The target is a DUF6876 domain-containing protein from the Nostocales, an order of cyanobacteria. Its binding site spreads across exposed loops and the strands and helices beside them, and the binder is a helical miniprotein of 91 residues.

Target sequence: MVNTSELIKHKAEAQPISPEKLKSELNQFCGTTLYYKHPLFPYFFLSDGTHYLRKEAKCHWLFDRIAALQRDPAIELHPKLQEIQFWILKVRANKHATLFCEWDKGQTVLADFITYTDFLLDEVMLYVQPLYLNPESSKRSGWVCHLPSEY

Starting binder sequence: MSEEDLNNPNVPNHVDEEEFQEAVDGLIELLKQLHKGQNAKSLDAVVKGLKESKYRKKTAKIILKKKKDIFGEEDELALEFLEAIKKIVEE

Backbone model:
């Protein structure tokens, strides 16, 4: 067996971020400088913080689901959800998860079952708000998903 | 989203290949969940073809031709996906 020590060293240096380090990094985002377009849904944007989260936690599916759900009648026709949305992902030990959308604390509009995720946090909260990129226009550019720390 | 929005300096124009592939994977898993496992084999073939850049356009054309066979009953998620697929074909 050739040099197992160097193989372990390289794998250790490539280890994914720990849950504790991810939580710490997410709290460092206090606002956003860029708005990253969703690859499939161009009306949906990620902040600096949620772009980081998507890449570090490999959770593209989470933003796919939130973006697609903007067209769900339970959300699209709900007037309070056009002002602000609270999205909570809760992950159980058996790797099942539920994604909740609320318009205010405890006011759940929908709960979506996820059959499997290896998301490394047992809970994350995200905000979604209307995005106005042109300050001279009242026309919404789309939706931006951002971290609570970026509010 | 307007053309002015796309030219906004705070909106990066580039979406990297890995982000596209991950988004396709995520969306297909959501579609499988909505169809309760129906059409899973067709959706897996869709993922494979869309993730390979050299087959992406050909796969997109097949998806648009066979949308009823692949998705069965259309819903808002399937319609949004089909709109994204049309853009691939037009490119």
């Amino acid at each position: 067996m050739v040099n197992t020590s160097e193989l372990i060293k390289h794998k250790a240096e490539a280890q994914p971020i720990s849950p504790e380090k991810l939580k710490s990094e997410l709290n460092q985002f206090c606002g956003t400088t860029l708005y990253y377009k969703h690859p499939l849904f161009p009306y949906f944007f990620l902040s600096d913080g949620t772009h980081y989260l998507r890449k570090e936690a490999k959770c593209h599916w989470l933003f796919d689901r939130i973006a697609a759900l903007q067209r769900d009648p339970a959300i699209e026709l709900h007037p309070k959800l056009q002002e602000i949305q609270f999205w909570i992902l809760k992950v159980r030990a058996n790797k099942h998860a539920t994604l909740f959308c609320e318009w205010d604390k405890g006011q759940t509009v929908l709960a979506d079952f996820i059959t499997y995720t290896d998301f490394l946090l047992d809970e994350v909260m995200l905000y979604v708000q209307p995005l106005y990129l042109n300050p001279e226009s009242s026309k919404r550019s789309g939706w931006v998903c951002h971290l609570p720390s970026e509010y | 989203m307007s053309e002015e929005d796309l030219n906004n300096p705070n909106v990066p124009n580039h979406v990297d290949e890995e982000e596209f592939q991950e988004a396709v994977d995520g969306l297909i898993e959501l579609l499988k969940q909505l169809h309760k496992g129906q059409n899973a084999k067709s959706l897996d073939a869709v993922v494979k073809g869309l993730k390979e850049s050299k087959y992406r356009k050909k796969t997109a054309k097949i998806i648009l031709k066979k949308k009823k066979d692949i998705f069965g009953e259309e819903d808002e998620l399937a319609l949004e996906f089909l709109e994204a697929i049309k853009k691939i074909v037009e490119e």

At the outset, the binder's N-terminal region lies against target residues L34 to K37, F45 and L133. Binder helices 2 and 5 meet the target's hydrophobic loop residues P39, L40 and F41, along with a helical surface bearing D64, R65, A68 and R71.

Every structure and binding effect described here is computed, and none is measured. Each round mutates the parent, meaning the highest-ranked design up to that point.

## Round 1: positions 45 and 87

What happens when the binder takes A to L at position 45, in helix 3, and K to I at position 87, in helix 5? The pair ranks higher than the starting design and becomes the parent.

Binder K87 only grazes target P42, whereas I87 rests against both L40 and P42. A branched hydrocarbon plausibly suits this nonpolar loop better than a charged lysine. Position 45 has no lasting contact with the target as either alanine or leucine. Elsewhere, binder E80 gains a hydrogen bond to target Y43. The contacts point toward I87, but the two mutations arrive together and cannot be credited separately.

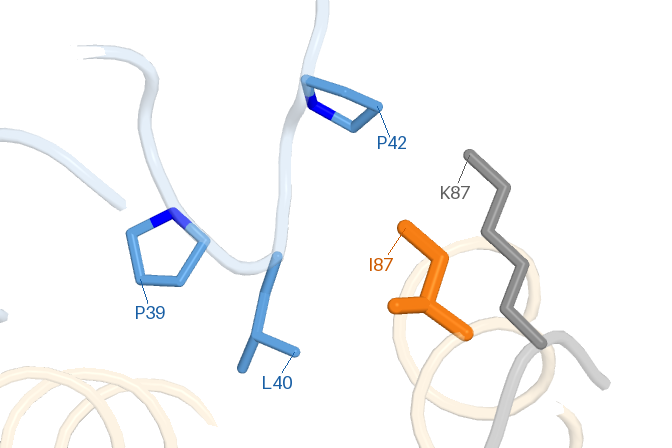
K to I at binder position 87, with the old side chain in gray, the new one in orange, and target residues P39, L40 and P42 in blue. Here and below, any dashes link polar atoms that lie close in one sampled model; only those that persist from model to model count as bonds in the text.

## Round 2: positions 12 and 33

How does the design fare with P to K at position 12, in a loop, and Q to M at position 33, in helix 2? It is expected to be a stronger binder, and both mutations are carried forward.

Binder P12 leans on target L34 and Y36. K12 keeps the Y36 contact and forms backbone hydrogen bonds with the backbone of target Y35 and K37. Proline has no amide hydrogen to donate, so removing it may matter more than adding a charge. Meanwhile, binder position 33 trades a hydrogen bond to target R65 for packing against W61, whose broad ring is a natural partner for methionine. Either change could underlie the gain.

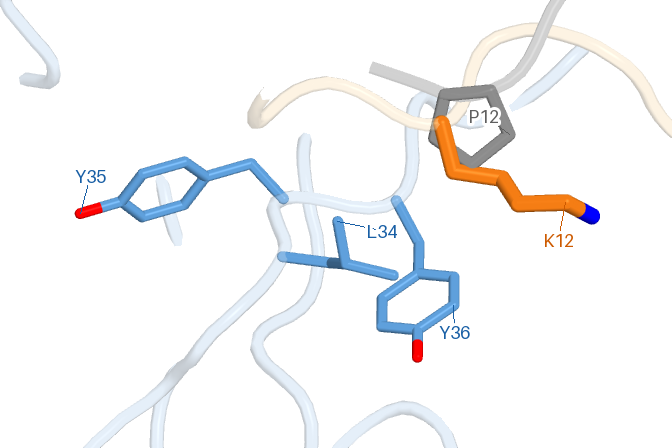
P to K at binder position 12, beside target L34, Y35 and Y36.

## Round 3: positions 11 and 12

What follows from V to Y at position 11 and K to M at position 12, neighbors in the same loop? The combination is predicted to be strongly deleterious, so the parent stays.

Binder Y11 reaches target K37 and F45, in addition to the L133 that valine already touches. However, M12 loses the backbone pairing with target K37, and binder L6 and N13 also lose hold of that residue. The bulky ring may disturb the arrangement around K37, although the methionine could share the blame.

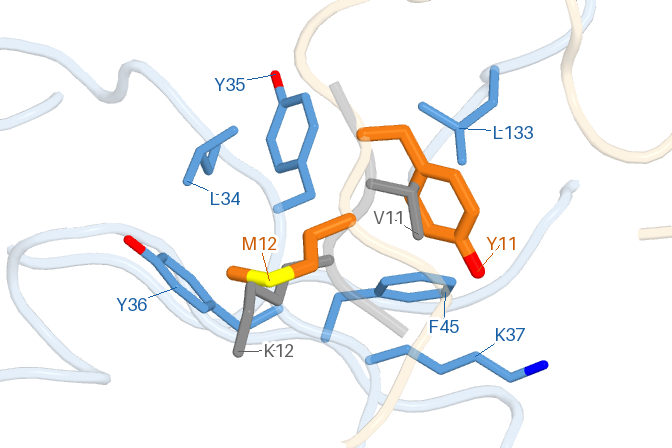
V to Y at binder position 11 and K to M at position 12, with target L34, Y35, Y36, K37, F45 and L133.

## Round 4: positions 27 and 76

Where does the design rank after L to F at position 27, in helix 2, and E to V at position 76, in helix 5? It ranks lower, and neither mutation is kept.

Like leucine, binder F27 sits against target L40 and F41, but the backbone hydrogen bond to target D64 disappears. Binder A84 also parts from target F41, and I87 and I88 from L40, suggesting that the ring crowds helix 5 off the loop. Position 76 moves from target P73 to R71 and D72, charged neighbors that valine cannot pair with, so it too may contribute.

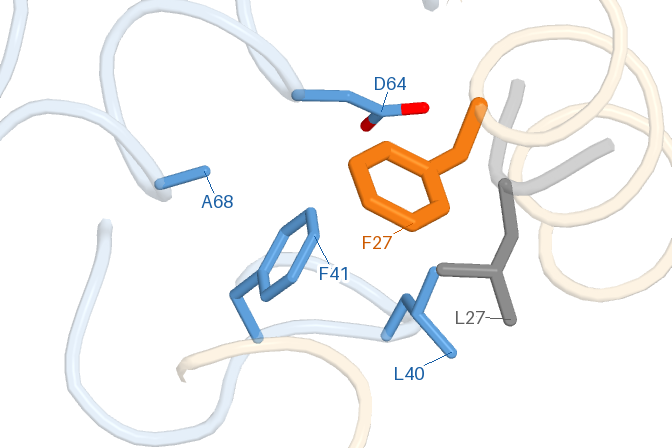
L to F at binder position 27, among target L40, F41, D64 and A68.

## Round 5: position 41

What does K to R at position 41, in helix 3, do? It is predicted to be neutral, and the parent keeps its lysine.

Neither side chain holds a stable contact with the target, and both are positively charged. Elsewhere, binder L30 picks up target R65 while I88 leaves target L40. Little effect is a reasonable result for a conservative swap away from the current interface.

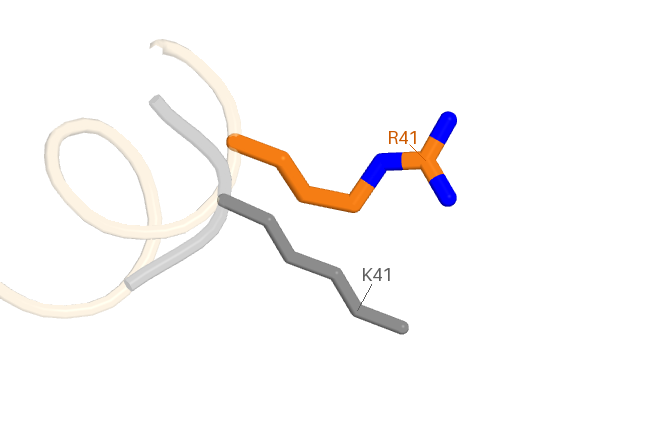
K to R at binder position 41, with no target residue near enough to be drawn.

## Round 6: position 10

How does N to D at position 10, in the loop after helix 1, compare with the parent? The two rank about level, and the mutation is not adopted.

Both residues hydrogen-bond to target Y35 from backbone to backbone. That link does not use the side chain, which may be why the similarly shaped aspartate is tolerated despite its charge.

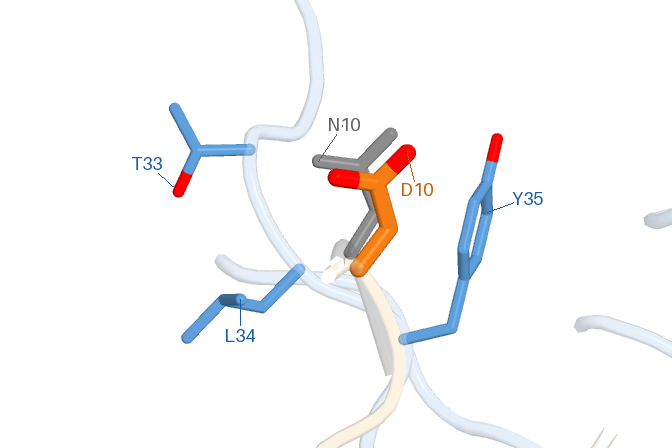
N to D at binder position 10, next to target T33, L34 and Y35.

## Round 7: position 24

What is the effect of V to I at position 24, in helix 2? A weaker binder is expected, so valine remains.

Either residue only brushes target L40. Binder L30 and E80 gain contact with target F41, while L77 loses target A68. The extra carbon may nudge the helices, but these contacts do not clearly explain the decline.

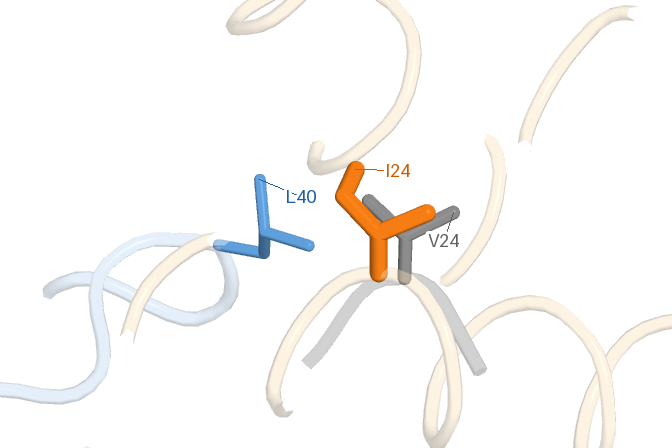
V to I at binder position 24, near target L40.

## Round 8: position 80

What comes of E to K at position 80, in helix 5? The variant ranks far lower and is dropped.

Binder E80 lies against target A68 and R71 and forms a salt bridge with the arginine. K80 still touches R71 and hydrogen-bonds to its backbone, but the salt bridge and the A68 contact are gone. Replacing an attractive charge pair with neighboring positive charges is the likely cost.

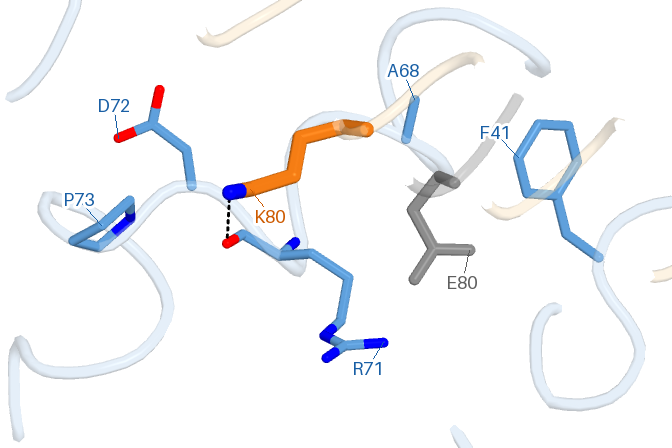
E to K at binder position 80, with target F41, A68, R71, D72 and P73.

## Round 9: positions 12 and 84

How does the binder respond to K to V at loop position 12 together with A to K at position 84, in helix 5? It is expected to bind much more weakly, and the parent stands.

The variant has no reliably modelled placement on the target, so only the old contacts offer clues. Binder A84 nestles against target L40 and F41, where a long, charged lysine probably fits poorly. Valine might also disturb the backbone pairing of position 12 with target Y35 and K37.

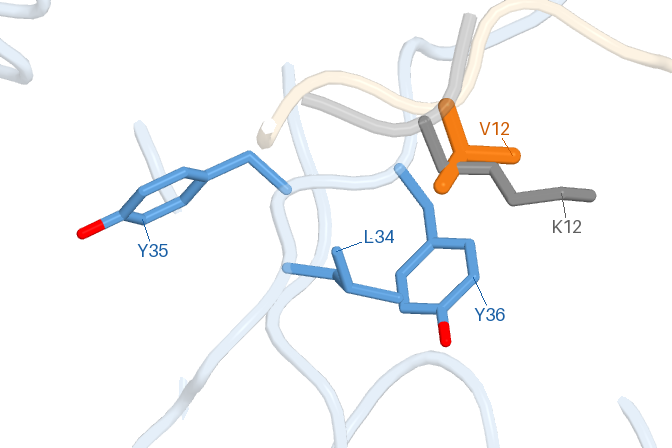
K to V at binder position 12, alongside target L34, Y35 and Y36.

## Round 10: positions 10 and 27

What about N to V at loop position 10, combined with L to Y at position 27 in helix 2? This pair is predicted to be highly deleterious and is discarded.

Again the bound arrangement is uncertain. In the parent, N10 pairs with the backbone of target Y35, and L27 covers target L40 and F41. Both designs with an aromatic residue at position 27 rank lower, which hints at limited room, but each carries a second mutation that could be responsible.

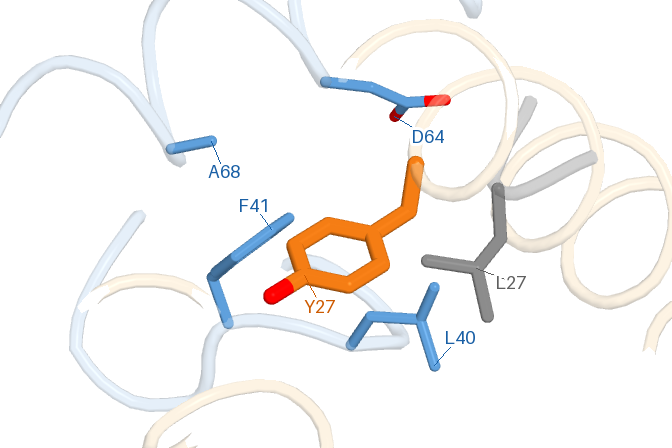
L to Y at binder position 27, with target L40, F41, D64 and A68.

## Round 11: position 20

Where does F to K at position 20, in helix 2, leave the design? It ranks far below the parent, which is retained.

Binder F20 lays its ring against target P39 and L40. The lysine variant cannot be placed with confidence, but a likely explanation is that it removes a broad nonpolar surface and brings a charge to a hydrophobic patch.

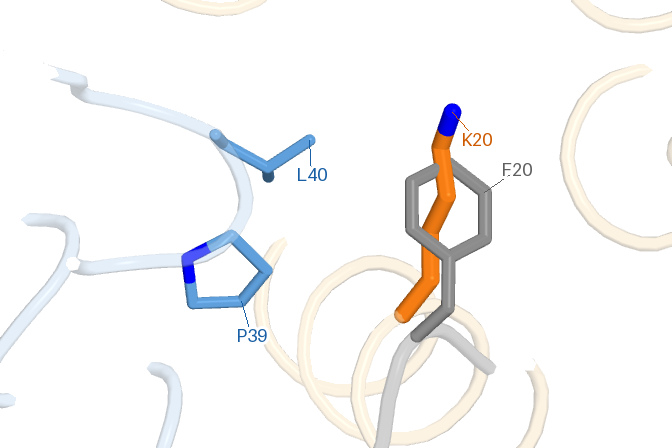
F to K at binder position 20, beside target P39 and L40.

## Round 12: position 84

What does A to I at position 84, in helix 5, bring? The result is expected to be a much weaker binder and is set aside.

Alanine fits closely against target L40 and F41, and no dependable complex emerges with isoleucine. Because isoleucine is also hydrophobic, its size and branching are the probable trouble. Crowding would also fit the result with lysine in round 9.

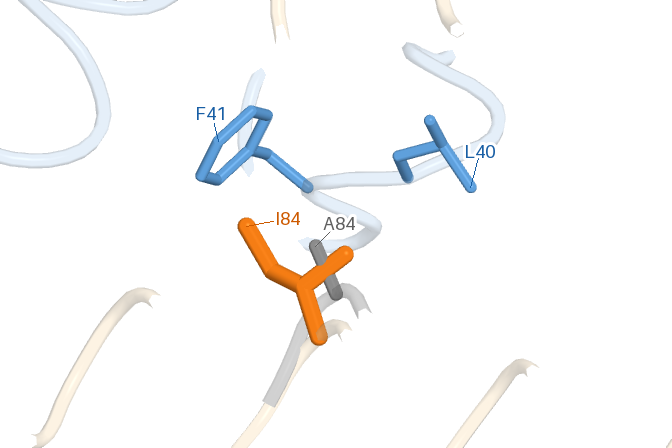
A to I at binder position 84, with the variant laid onto the earlier design's pose near target L40 and F41.

## Round 13: position 84

And what of A to G at position 84? This mutation is predicted to be beneficial, and the variant becomes the parent.

Where alanine presses on target L40 and F41, glycine only skims L40 and P42. Binder L30 gains target D64 and R65, and L79 gains R71, although other contacts lapse, including binder I87 with target L40. Glycine usually costs helix stability, but here removing the methyl group may let the helices settle more comfortably around the loop. A shortage of space fits all the residues tried at this position.

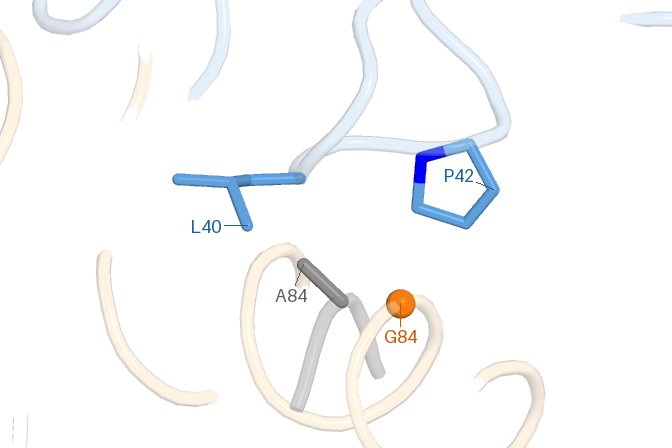
A to G at binder position 84, with the old binder laid onto the new pose near target L40 and P42.

## Round 14: positions 10 and 20

How do N to H at loop position 10 and F to L at position 20, in helix 2, work out? Together they rank far lower, and neither is carried forward.

The modelled complex is too uncertain to supply new contacts. Leucine is nonpolar but may not cover target P39 and L40 as phenylalanine does, and histidine may upset the backbone link to target Y35. Their effects cannot be separated.

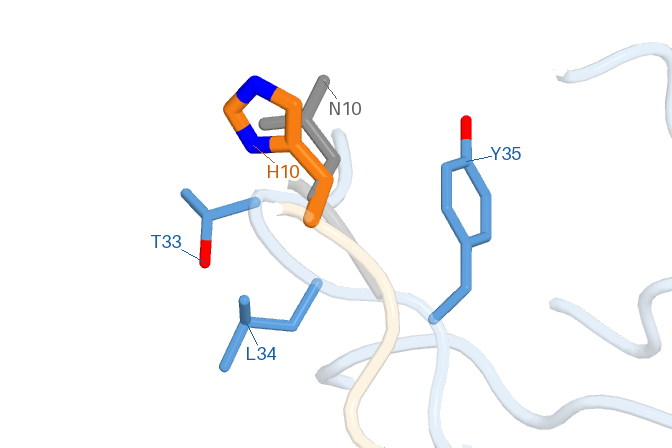
N to H at binder position 10, with target T33, L34 and Y35.

## Round 15: position 1

What happens with M to L at position 1, the binder's N-terminus? The design ranks far higher and replaces the parent.

Binder M1 touches target K37, Y43 and F45. L1 keeps K37 and F45 but exchanges Y43 for S141, and the binder shifts on the target. Helix 3 now joins the interface: binder K41 forms a salt bridge with target D72, and L45 meets target A68. Nearby, binder N39 hydrogen-bonds to target D112. In return, binder F20 leaves target P39 and L40, and N8 loses its hydrogen bond to the backbone of target L133. The gain may owe much to this rearrangement, though the local contacts do not explain why so modest a mutation produces it.

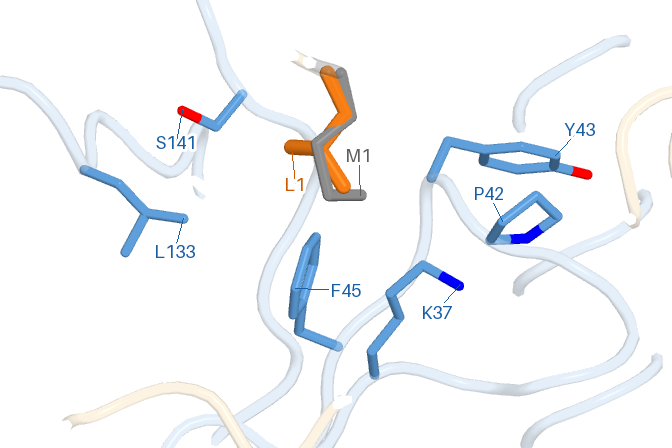
M to L at binder position 1, among target K37, P42, Y43, F45, L133 and S141.

## The final design

The design from round 15 is the best overall. It carries L1, K12, M33, L45, G84 and I87, ranks far higher than the start, and has a confidently predicted interface.

Final binder sequence: LSEEDLNNPNVKNHVDEEEFQEAVDGLIELLKMLHKGQNAKSLDLVVKGLKESKYRKKTAKIILKKKKDIFGEEDELALEFLEGIKIIVEE

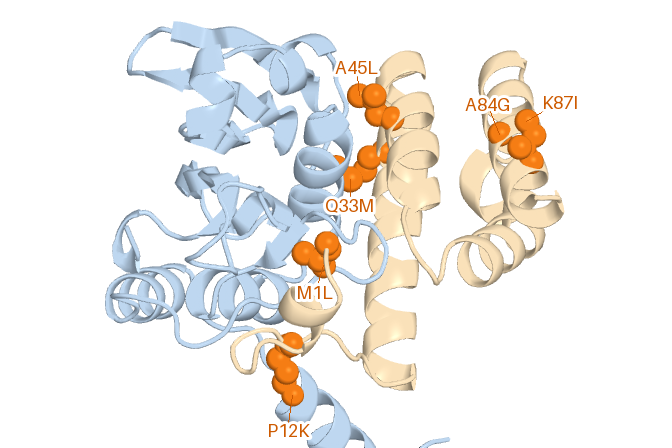
The whole final complex, with the target in pale blue, the binder in pale orange, and side chains that differ from the start as orange spheres.

## What the target wants

The predictions favor leucine at binder position 1, against target K37, F45 and S141, and a loop whose backbone at positions 10 and 12 can pair with target Y35 and K37. Nonpolar side chains carry much of helix 2's contact: A23 and L27 on the target's L40 loop, and L30 and M33 on W61.

In the final pose, binder L45 lies on the target helix around A68, and L50, S53 and Y55 help cover target P39 to P42. Complementary charges border these patches, with binder K41 facing target D72 and binder E52 facing target R71.

The predictions disfavor lysine at position 20 or 80, isoleucine at 24, and bulk at 84, where glycine does best. Aromatic residues at 11 and 27 are also suspect, although they appear only alongside other mutations. These cautions come from before the shift, which takes F20 and helix 5 out of the interface, so they may not all carry over. In both poses, the favored designs give target L40 nonpolar neighbors and offer R71 an acidic partner.